The target is V/A-type H+-transporting ATPase subunit F.

Target sequence: MKSFLISDNKDTIIGLRLAGIEGALAETKEDVEFYFSKAVHDPNVGIIIITEKIFEEMKEKVLDLKRTGNSQIIATIPDRTGLRDKNFIMRHIKESIGIKI

Starting minibinder sequence: PEGMIREAARRSADLFENHPDSPVVAFGTITVASIIIEMKKDSDEEFKRQVLDVLSGMLDNFVAYLKANS

This is the structural model for those sequences.
């Protein structure tokens, strides 16, 4: 099992690749649809990581996949500008273990 | 897997708290947290273990990156 990142920001792709996260740069809606479909149909990909912007573009498709029994994890992360909000980051980490603020 | 989930979240929080100005760590730790949140909605315990193994590897890579760039 591996993860796959789809992002509209090159610096995000480069930064996470340094940490071993494989990804593709998607600058157009056609790119997003292509890489998302490729990841969904890749049997080795168990985790798809997308930015909030890409999630909003693909929201109905993501919800339909989950409704029809897709077992892959689709995780949403903020765009690079959202990563400057340290309070959001800490809140998200706390949510992952069930601590409400 | 509850113990493993809590360990992954603790490792993520420690990395972020110790390196709050690192964009790689900020991005990496929120990615791990987002995956945990979605994974907890799944009932398949073997799938969850496979996901947690991926997360452990991601966290190890972040530590290795920080060591190489310290």
């Amino acid at each position: 099992m591996k993860s796959f990142l789809i992002s509209d920001n090159k610096d995000t792709i480069i930064g996470l690749r340094l940490a071993g996260i494989e990804g593709a740069l998607a600058e157009t809606k056609e790119d997003v649809e292509f890489y998302f479909s490729k990841a969904v149909h890749d049997p080795n990909v168990g985790i798809i990581i997308i930015t909030e912007k890409i999630f909003e573009e693909m929201k109905e498709k993501v919800l339909d996949l989950k409704r029809t029994g897709n077992s892959q994890i689709i995780a949403t992360i903020p765009d690079r500008t959202g990563l400057r909000d340290k309070n959001f980051i800490m809140r998200h980490i706390k949510e992952s273990i069930g601590i409400k603020i | 897997p509850e113990g493993m989930i809590r360990e992954a979240a603790r490792r993520s929080a420690d990395l972020f708290e110790n390196h709050p100005d690192s964009p790689v760590v900020a991005f990496g730790t929120i990615t791990v947290a987002s995956i945990i949140i979605e994974m907890k909605k799944d009932s398949d315990e073997e799938f969850k273990r496979q996901v947690l193994d991926v997360l452990s590897g991601m966290l190890d890579n972040f530590v290795a990156y920080l060591k190489a760039n310290s």

All structures here are computed models, and every effect on binding is a prediction that has not been tested experimentally.

What does F62V, in the binder's third helix, do? Predicted affinity is higher, and this variant becomes the running best. Phe62 rests against target Ala19 and Ile21, whereas valine only grazes Ala19. Binder Val24 shifts from target Gly15 to Leu18, and binder Glu38 reaches target Ala75, so removing the ring may let the helices settle better.

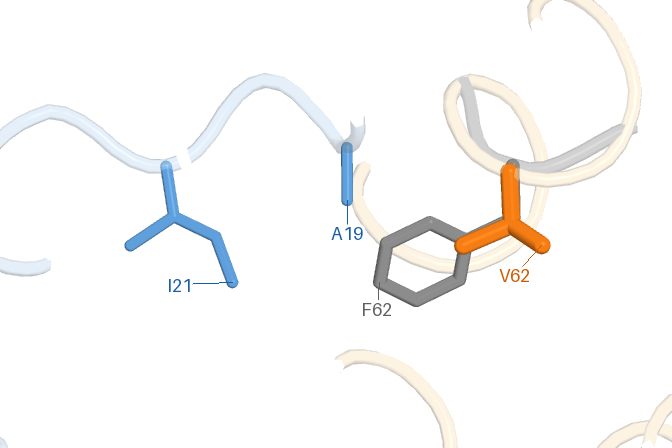
F62V is shown with the old side chain in gray, the new one in orange, and target Ala19 and Ile21 in blue. These views use one predicted model apiece and draw its polar contacts as dashes; the description keeps to bonds found in a majority of the models.

How does F16H fare in the first helix? Computed binding holds level, so the running best stands. Histidine keeps phenylalanine's contacts with target Lys86, Ile89 and Met90, loses Ile93, and adds a hydrogen bond to the Lys86 backbone. That bond may only offset the cost of burying a more polar ring.

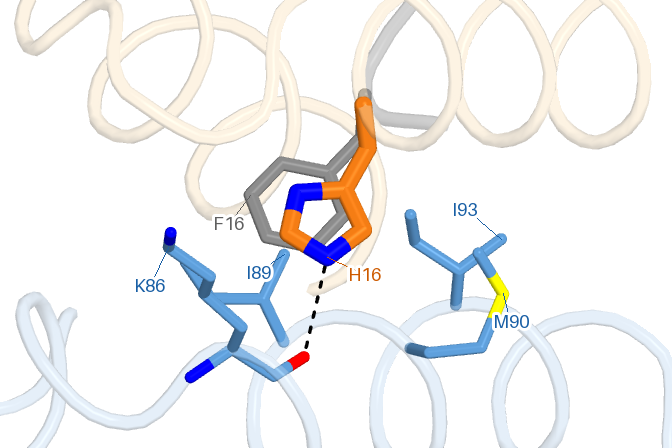
F16H is shown with target Lys86, Ile89, Met90 and Ile93.

What happens with I35Y, in the second helix? Predicted affinity is far lower, and isoleucine stays. Ile35 nestles against Ile47 and Ile49 on a target strand. The tyrosine variant cannot be placed reliably, so its contacts are unknown, but a large ring with a polar tip plausibly fits this hydrophobic spot poorly.

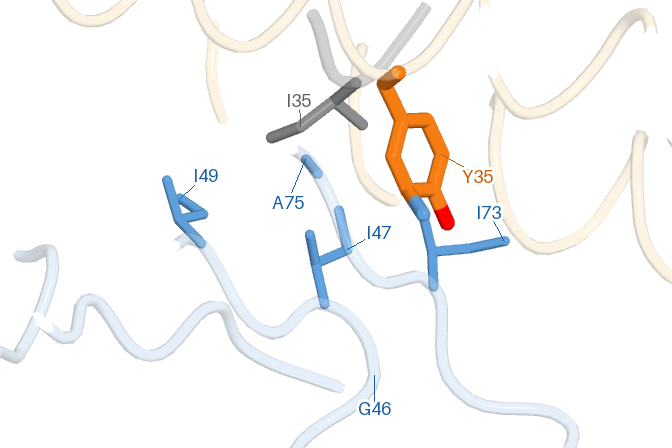
I35Y is shown with target Gly46, Ile47, Ile49, Ile73 and Ala75.

Back in the first helix, what does F16I bring? Computed binding goes up, and the substitution is carried forward. Isoleucine holds target Lys86, Ile89 and Met90 but not Ile93, while binder Ser12 and Ala13 pick up Ile93 and Met90, respectively. The gain comes although binder Glu17 leaves Met90 and binder Asp21 loses its salt bridge to Lys86. Histidine draws in the same neighbors without benefit, which suggests that the branched aliphatic side chain itself matters.

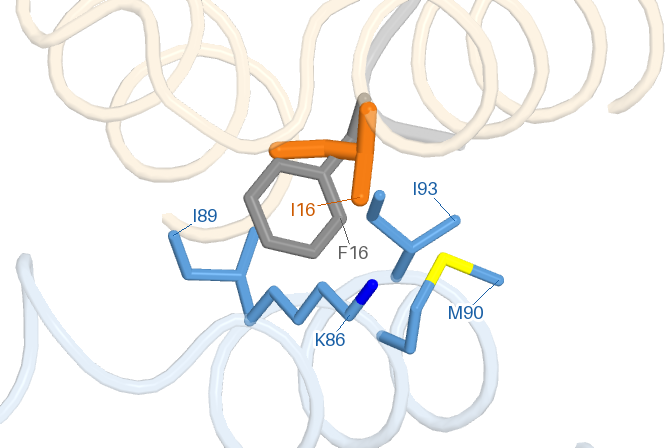
F16I is shown with target Lys86, Ile89, Met90 and Ile93.

Does A26E, in the second helix, make a difference? Predicted affinity is about the same, and alanine remains. Ala26 just brushes target Leu83 and Ile89. Glutamate meets Ile89 more fully, but its charge finds no partner.

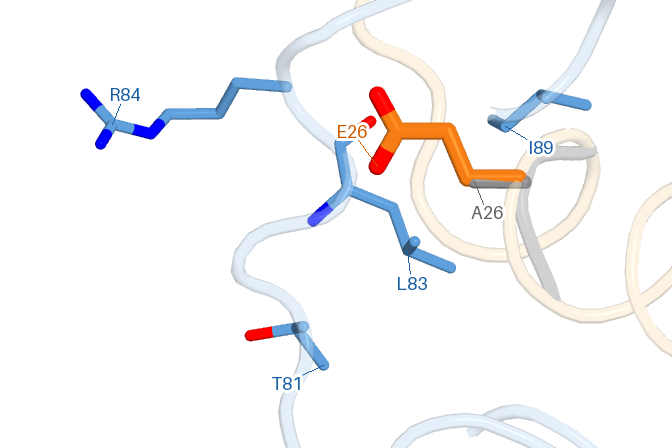
A26E is shown with target Thr81, Leu83, Arg84 and Ile89.

What about a step pairing S22N, in a loop, with I37K, in the second helix? Computed binding is essentially unchanged, and neither is kept. Position 22 makes no lasting contact with the target either way. Ile37 touches target His92, Glu95 and Ser96, while lysine retains only Ser96. A new hydrogen bond from binder Lys40 to the backbone of target Ile97 may compensate.

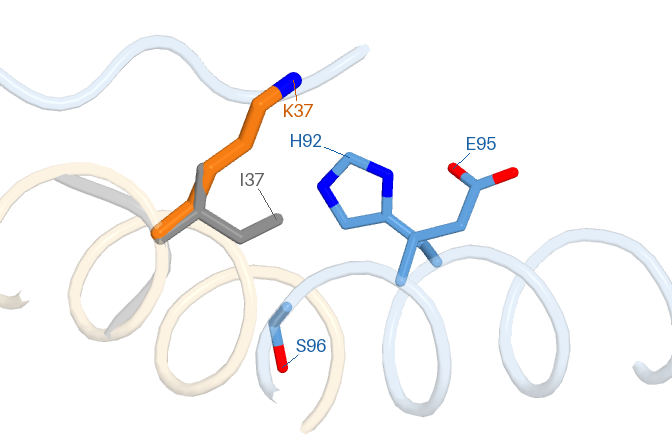
I37K is shown with target His92, Glu95 and Ser96.

What if I16V shortens the side chain at position 16? The variant is expected to bind about as well as the running best, which keeps isoleucine. Valine still meets target Lys86 and Met90 but lets go of Ile89. Branched aliphatic character seems to count for more here than reach.

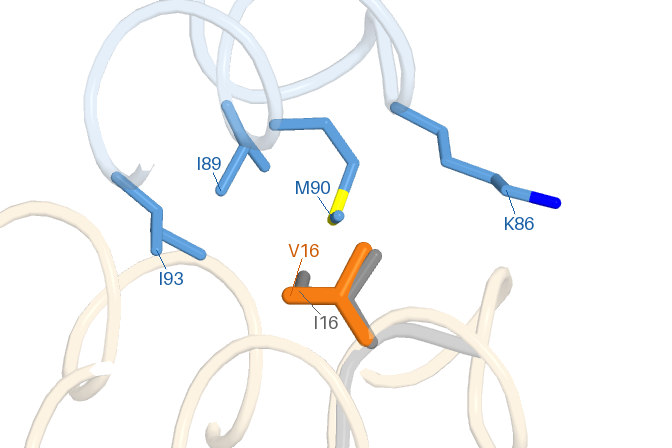
I16V is shown with target Lys86, Ile89, Met90 and Ile93.

How does the second helix take F27L? This variant is expected to be a stronger binder and becomes the running best. Phe27 lies against target Asp11, Thr12, Gly15, Leu16 and Leu83, and leucine keeps all but Asp11. It may fill the hydrophobic part of the site without pressing on the charged aspartate.

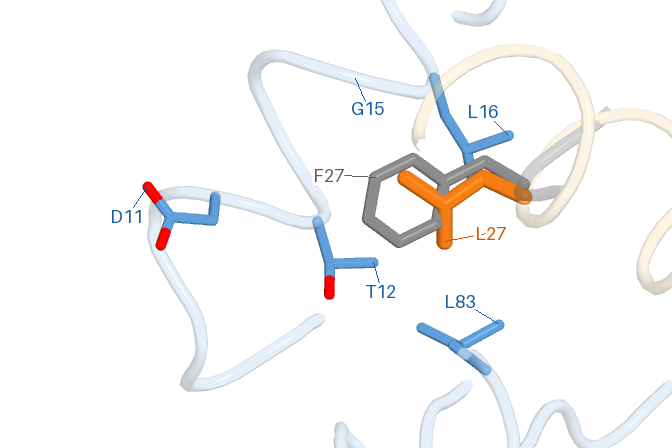
F27L is shown with target Asp11, Thr12, Gly15, Leu16 and Leu83.

What follows from R6W in the first helix together with Y65V in the third? Computed binding goes down, and both are dropped. Tryptophan leans on target Ile97, which arginine hardly reaches, and Val65 touches target Leu18 as tyrosine does. However, binder Val24 loses Leu18 and binder Val62 loses target Ala19. Looser packing along that target helix could be responsible, though neither substitution can be blamed alone.

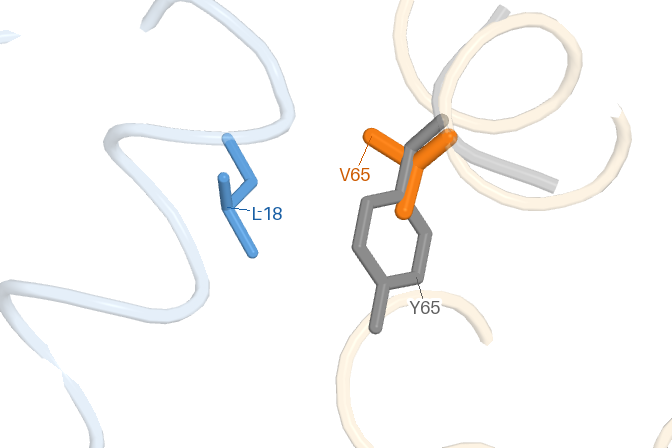
Y65V is shown with target Leu18.

Returning to position 62, what does V62Y do? Predicted affinity is much lower, so valine stays. Both residues contact target Ala19, and tyrosine adds a hydrogen bond to the backbone of target Gly15. Elsewhere, binder Thr31 gains target Leu16 and Ile77, while binder Ile35 loses target Ile73. Since phenylalanine also trails valine, an aromatic ring here probably disturbs how the binder sits.

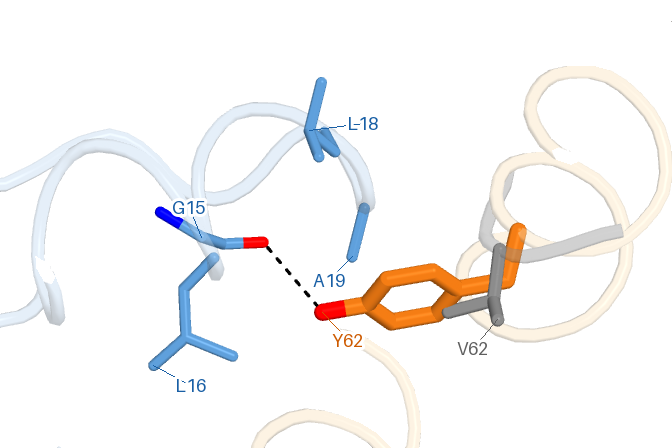
V62Y is shown with target Gly15, Leu16, Leu18 and Ala19.

And N61R, next door? Computed binding hardly moves, and asparagine is retained. Both side chains touch target Ala19 and Gly20, but arginine lacks the hydrogen bond to the Ala19 backbone, which therefore appears dispensable.

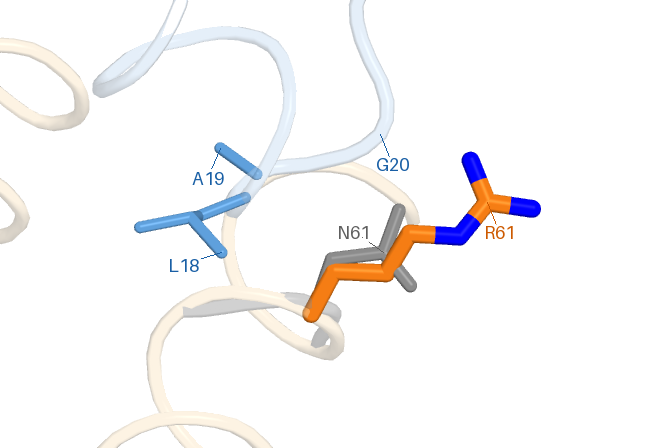
N61R is shown with target Leu18, Ala19 and Gly20.

What is the effect of M39W, in the second helix? The result is expected to be a far weaker binder and is set aside. Flexible methionine fits against target Ile73, which tryptophan merely skims. Binder Ile35 loses target Ile49 and Ile73, and binder Ile37 loses target Glu95. Although binder Glu38 and Phe47 gain contacts, the rigid ring seems to pry apart the central packing.

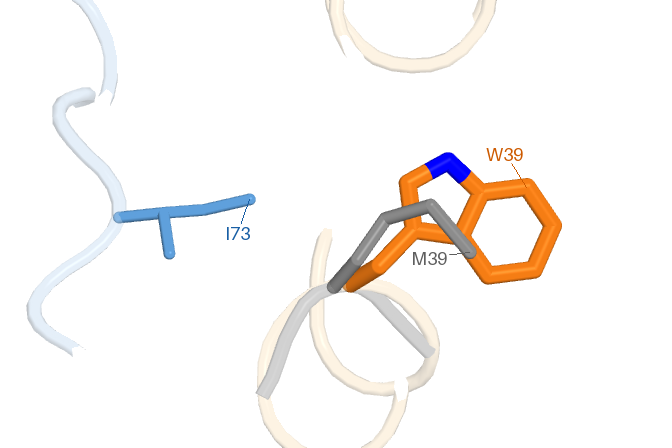
M39W is shown with target Ile73.

How does a step combining D42F, in the loop after the second helix, with M58V, in the third, turn out? Predicted affinity is higher, and both join the running best. Asp42 scarcely meets target Ser71, whereas phenylalanine spreads across Ser71, Gln72 and Ile73. Val58 keeps methionine's contact with target Ile21. Binder Val24 and Val62 lose their contacts with target Leu18 and Ala19, and binder Ser34 its hydrogen bond to the backbone of target Thr76. The new loop packing may outweigh these losses, but the two substitutions are not tested separately.

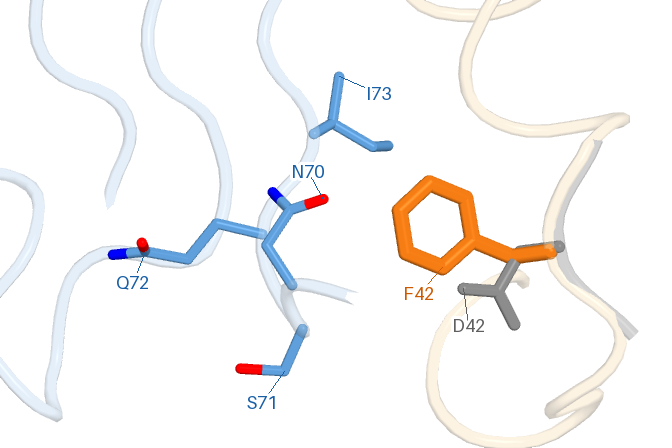
D42F is shown with target Asn70, Ser71, Gln72 and Ile73.

What does adding a hydroxyl with A33S do in the second helix? Predicted affinity stays level, and alanine is kept. Either residue sits against target His92 and Ile93, and the hydroxyl forms no hydrogen bond with the target.

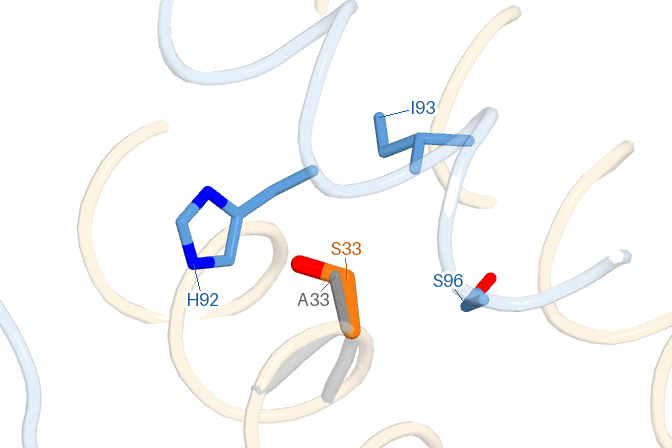
A33S is shown with target His92, Ile93 and Ser96.

Farther along that helix, how does K40I fare? Computed binding is much the same, leaving the running best as it is. Lys40 hydrogen-bonds to the backbone of target Ser96, while isoleucine makes no persistent contact. Binder Ile37 gains target His92, perhaps balancing the loss.

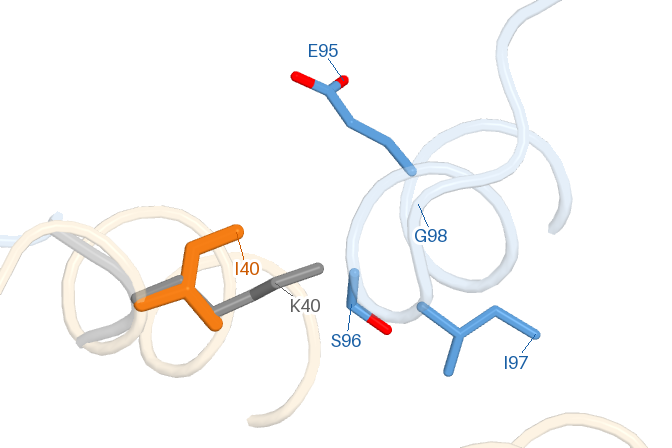
K40I is shown with target Glu95, Ser96, Ile97 and Gly98.

What comes of V51H, in the third helix? Computed binding goes down, and valine remains. Histidine keeps valine's contacts with target Met1, Ile47 and Ile73 and adds Gly46. Binder Ser34 gains hydrogen bonds and binder Ile37 meets target His92, but binder Ile35 loses target Ile49 and Ile73, and binder Ile5 loses target Ile97. A larger, polar ring likely unsettles this hydrophobic cluster.

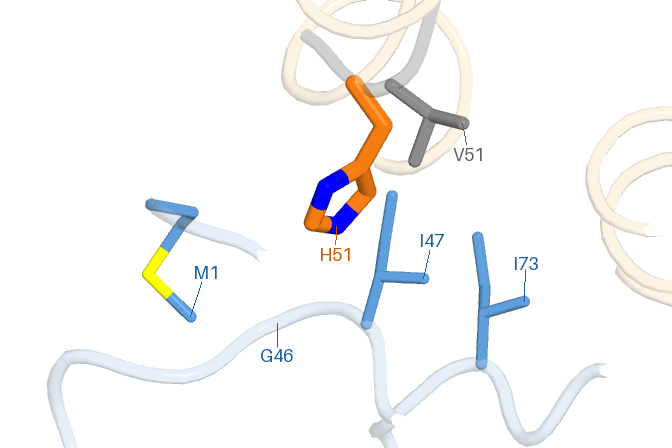
V51H is shown with target Met1, Gly46, Ile47 and Ile73.

The best design overall carries F16I, F27L, D42F, M58V and F62V. Its predicted affinity is far higher than the starting design's, and its interface is modeled with confidence.

Final sequence: PEGMIREAARRSADLIENHPDSPVVALGTITVASIIIEMKKFSDEEFKRQVLDVLSGVLDNVVAYLKANS

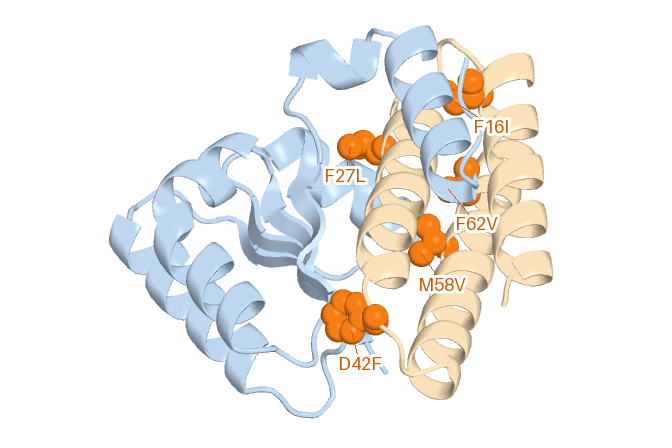
The whole final complex is shown with the target in pale blue, the binder in pale orange, and side chains that differ from the start as orange spheres.

Against this target, the predictions favor hydrophobic side chains of well-matched size. Binder Ile35, Met39 and Val51, alongside Phe47 and Val54, cover the patch formed by target Met1, Ile47, Ile49 and Ile73. On the flanks, the models prefer isoleucine or valine at binder position 16, facing target Lys86 and Met90, leucine at 27, facing target Leu16 and Leu83, and a small residue such as valine at 62. The loop at binder position 42 accommodates phenylalanine, which is favored in combination with Val58.

The predictions argue against bulky rings at binder positions 35, 39, 51 and 62, and against pairing Trp6 with Val65. A recurring warning sign is binder Ile35 parting from target Ile73. Polar changes at binder positions 26, 33, 40 and 61 make little difference to computed binding, and extra hydrogen bonds do not appear to repay disturbed hydrophobic packing.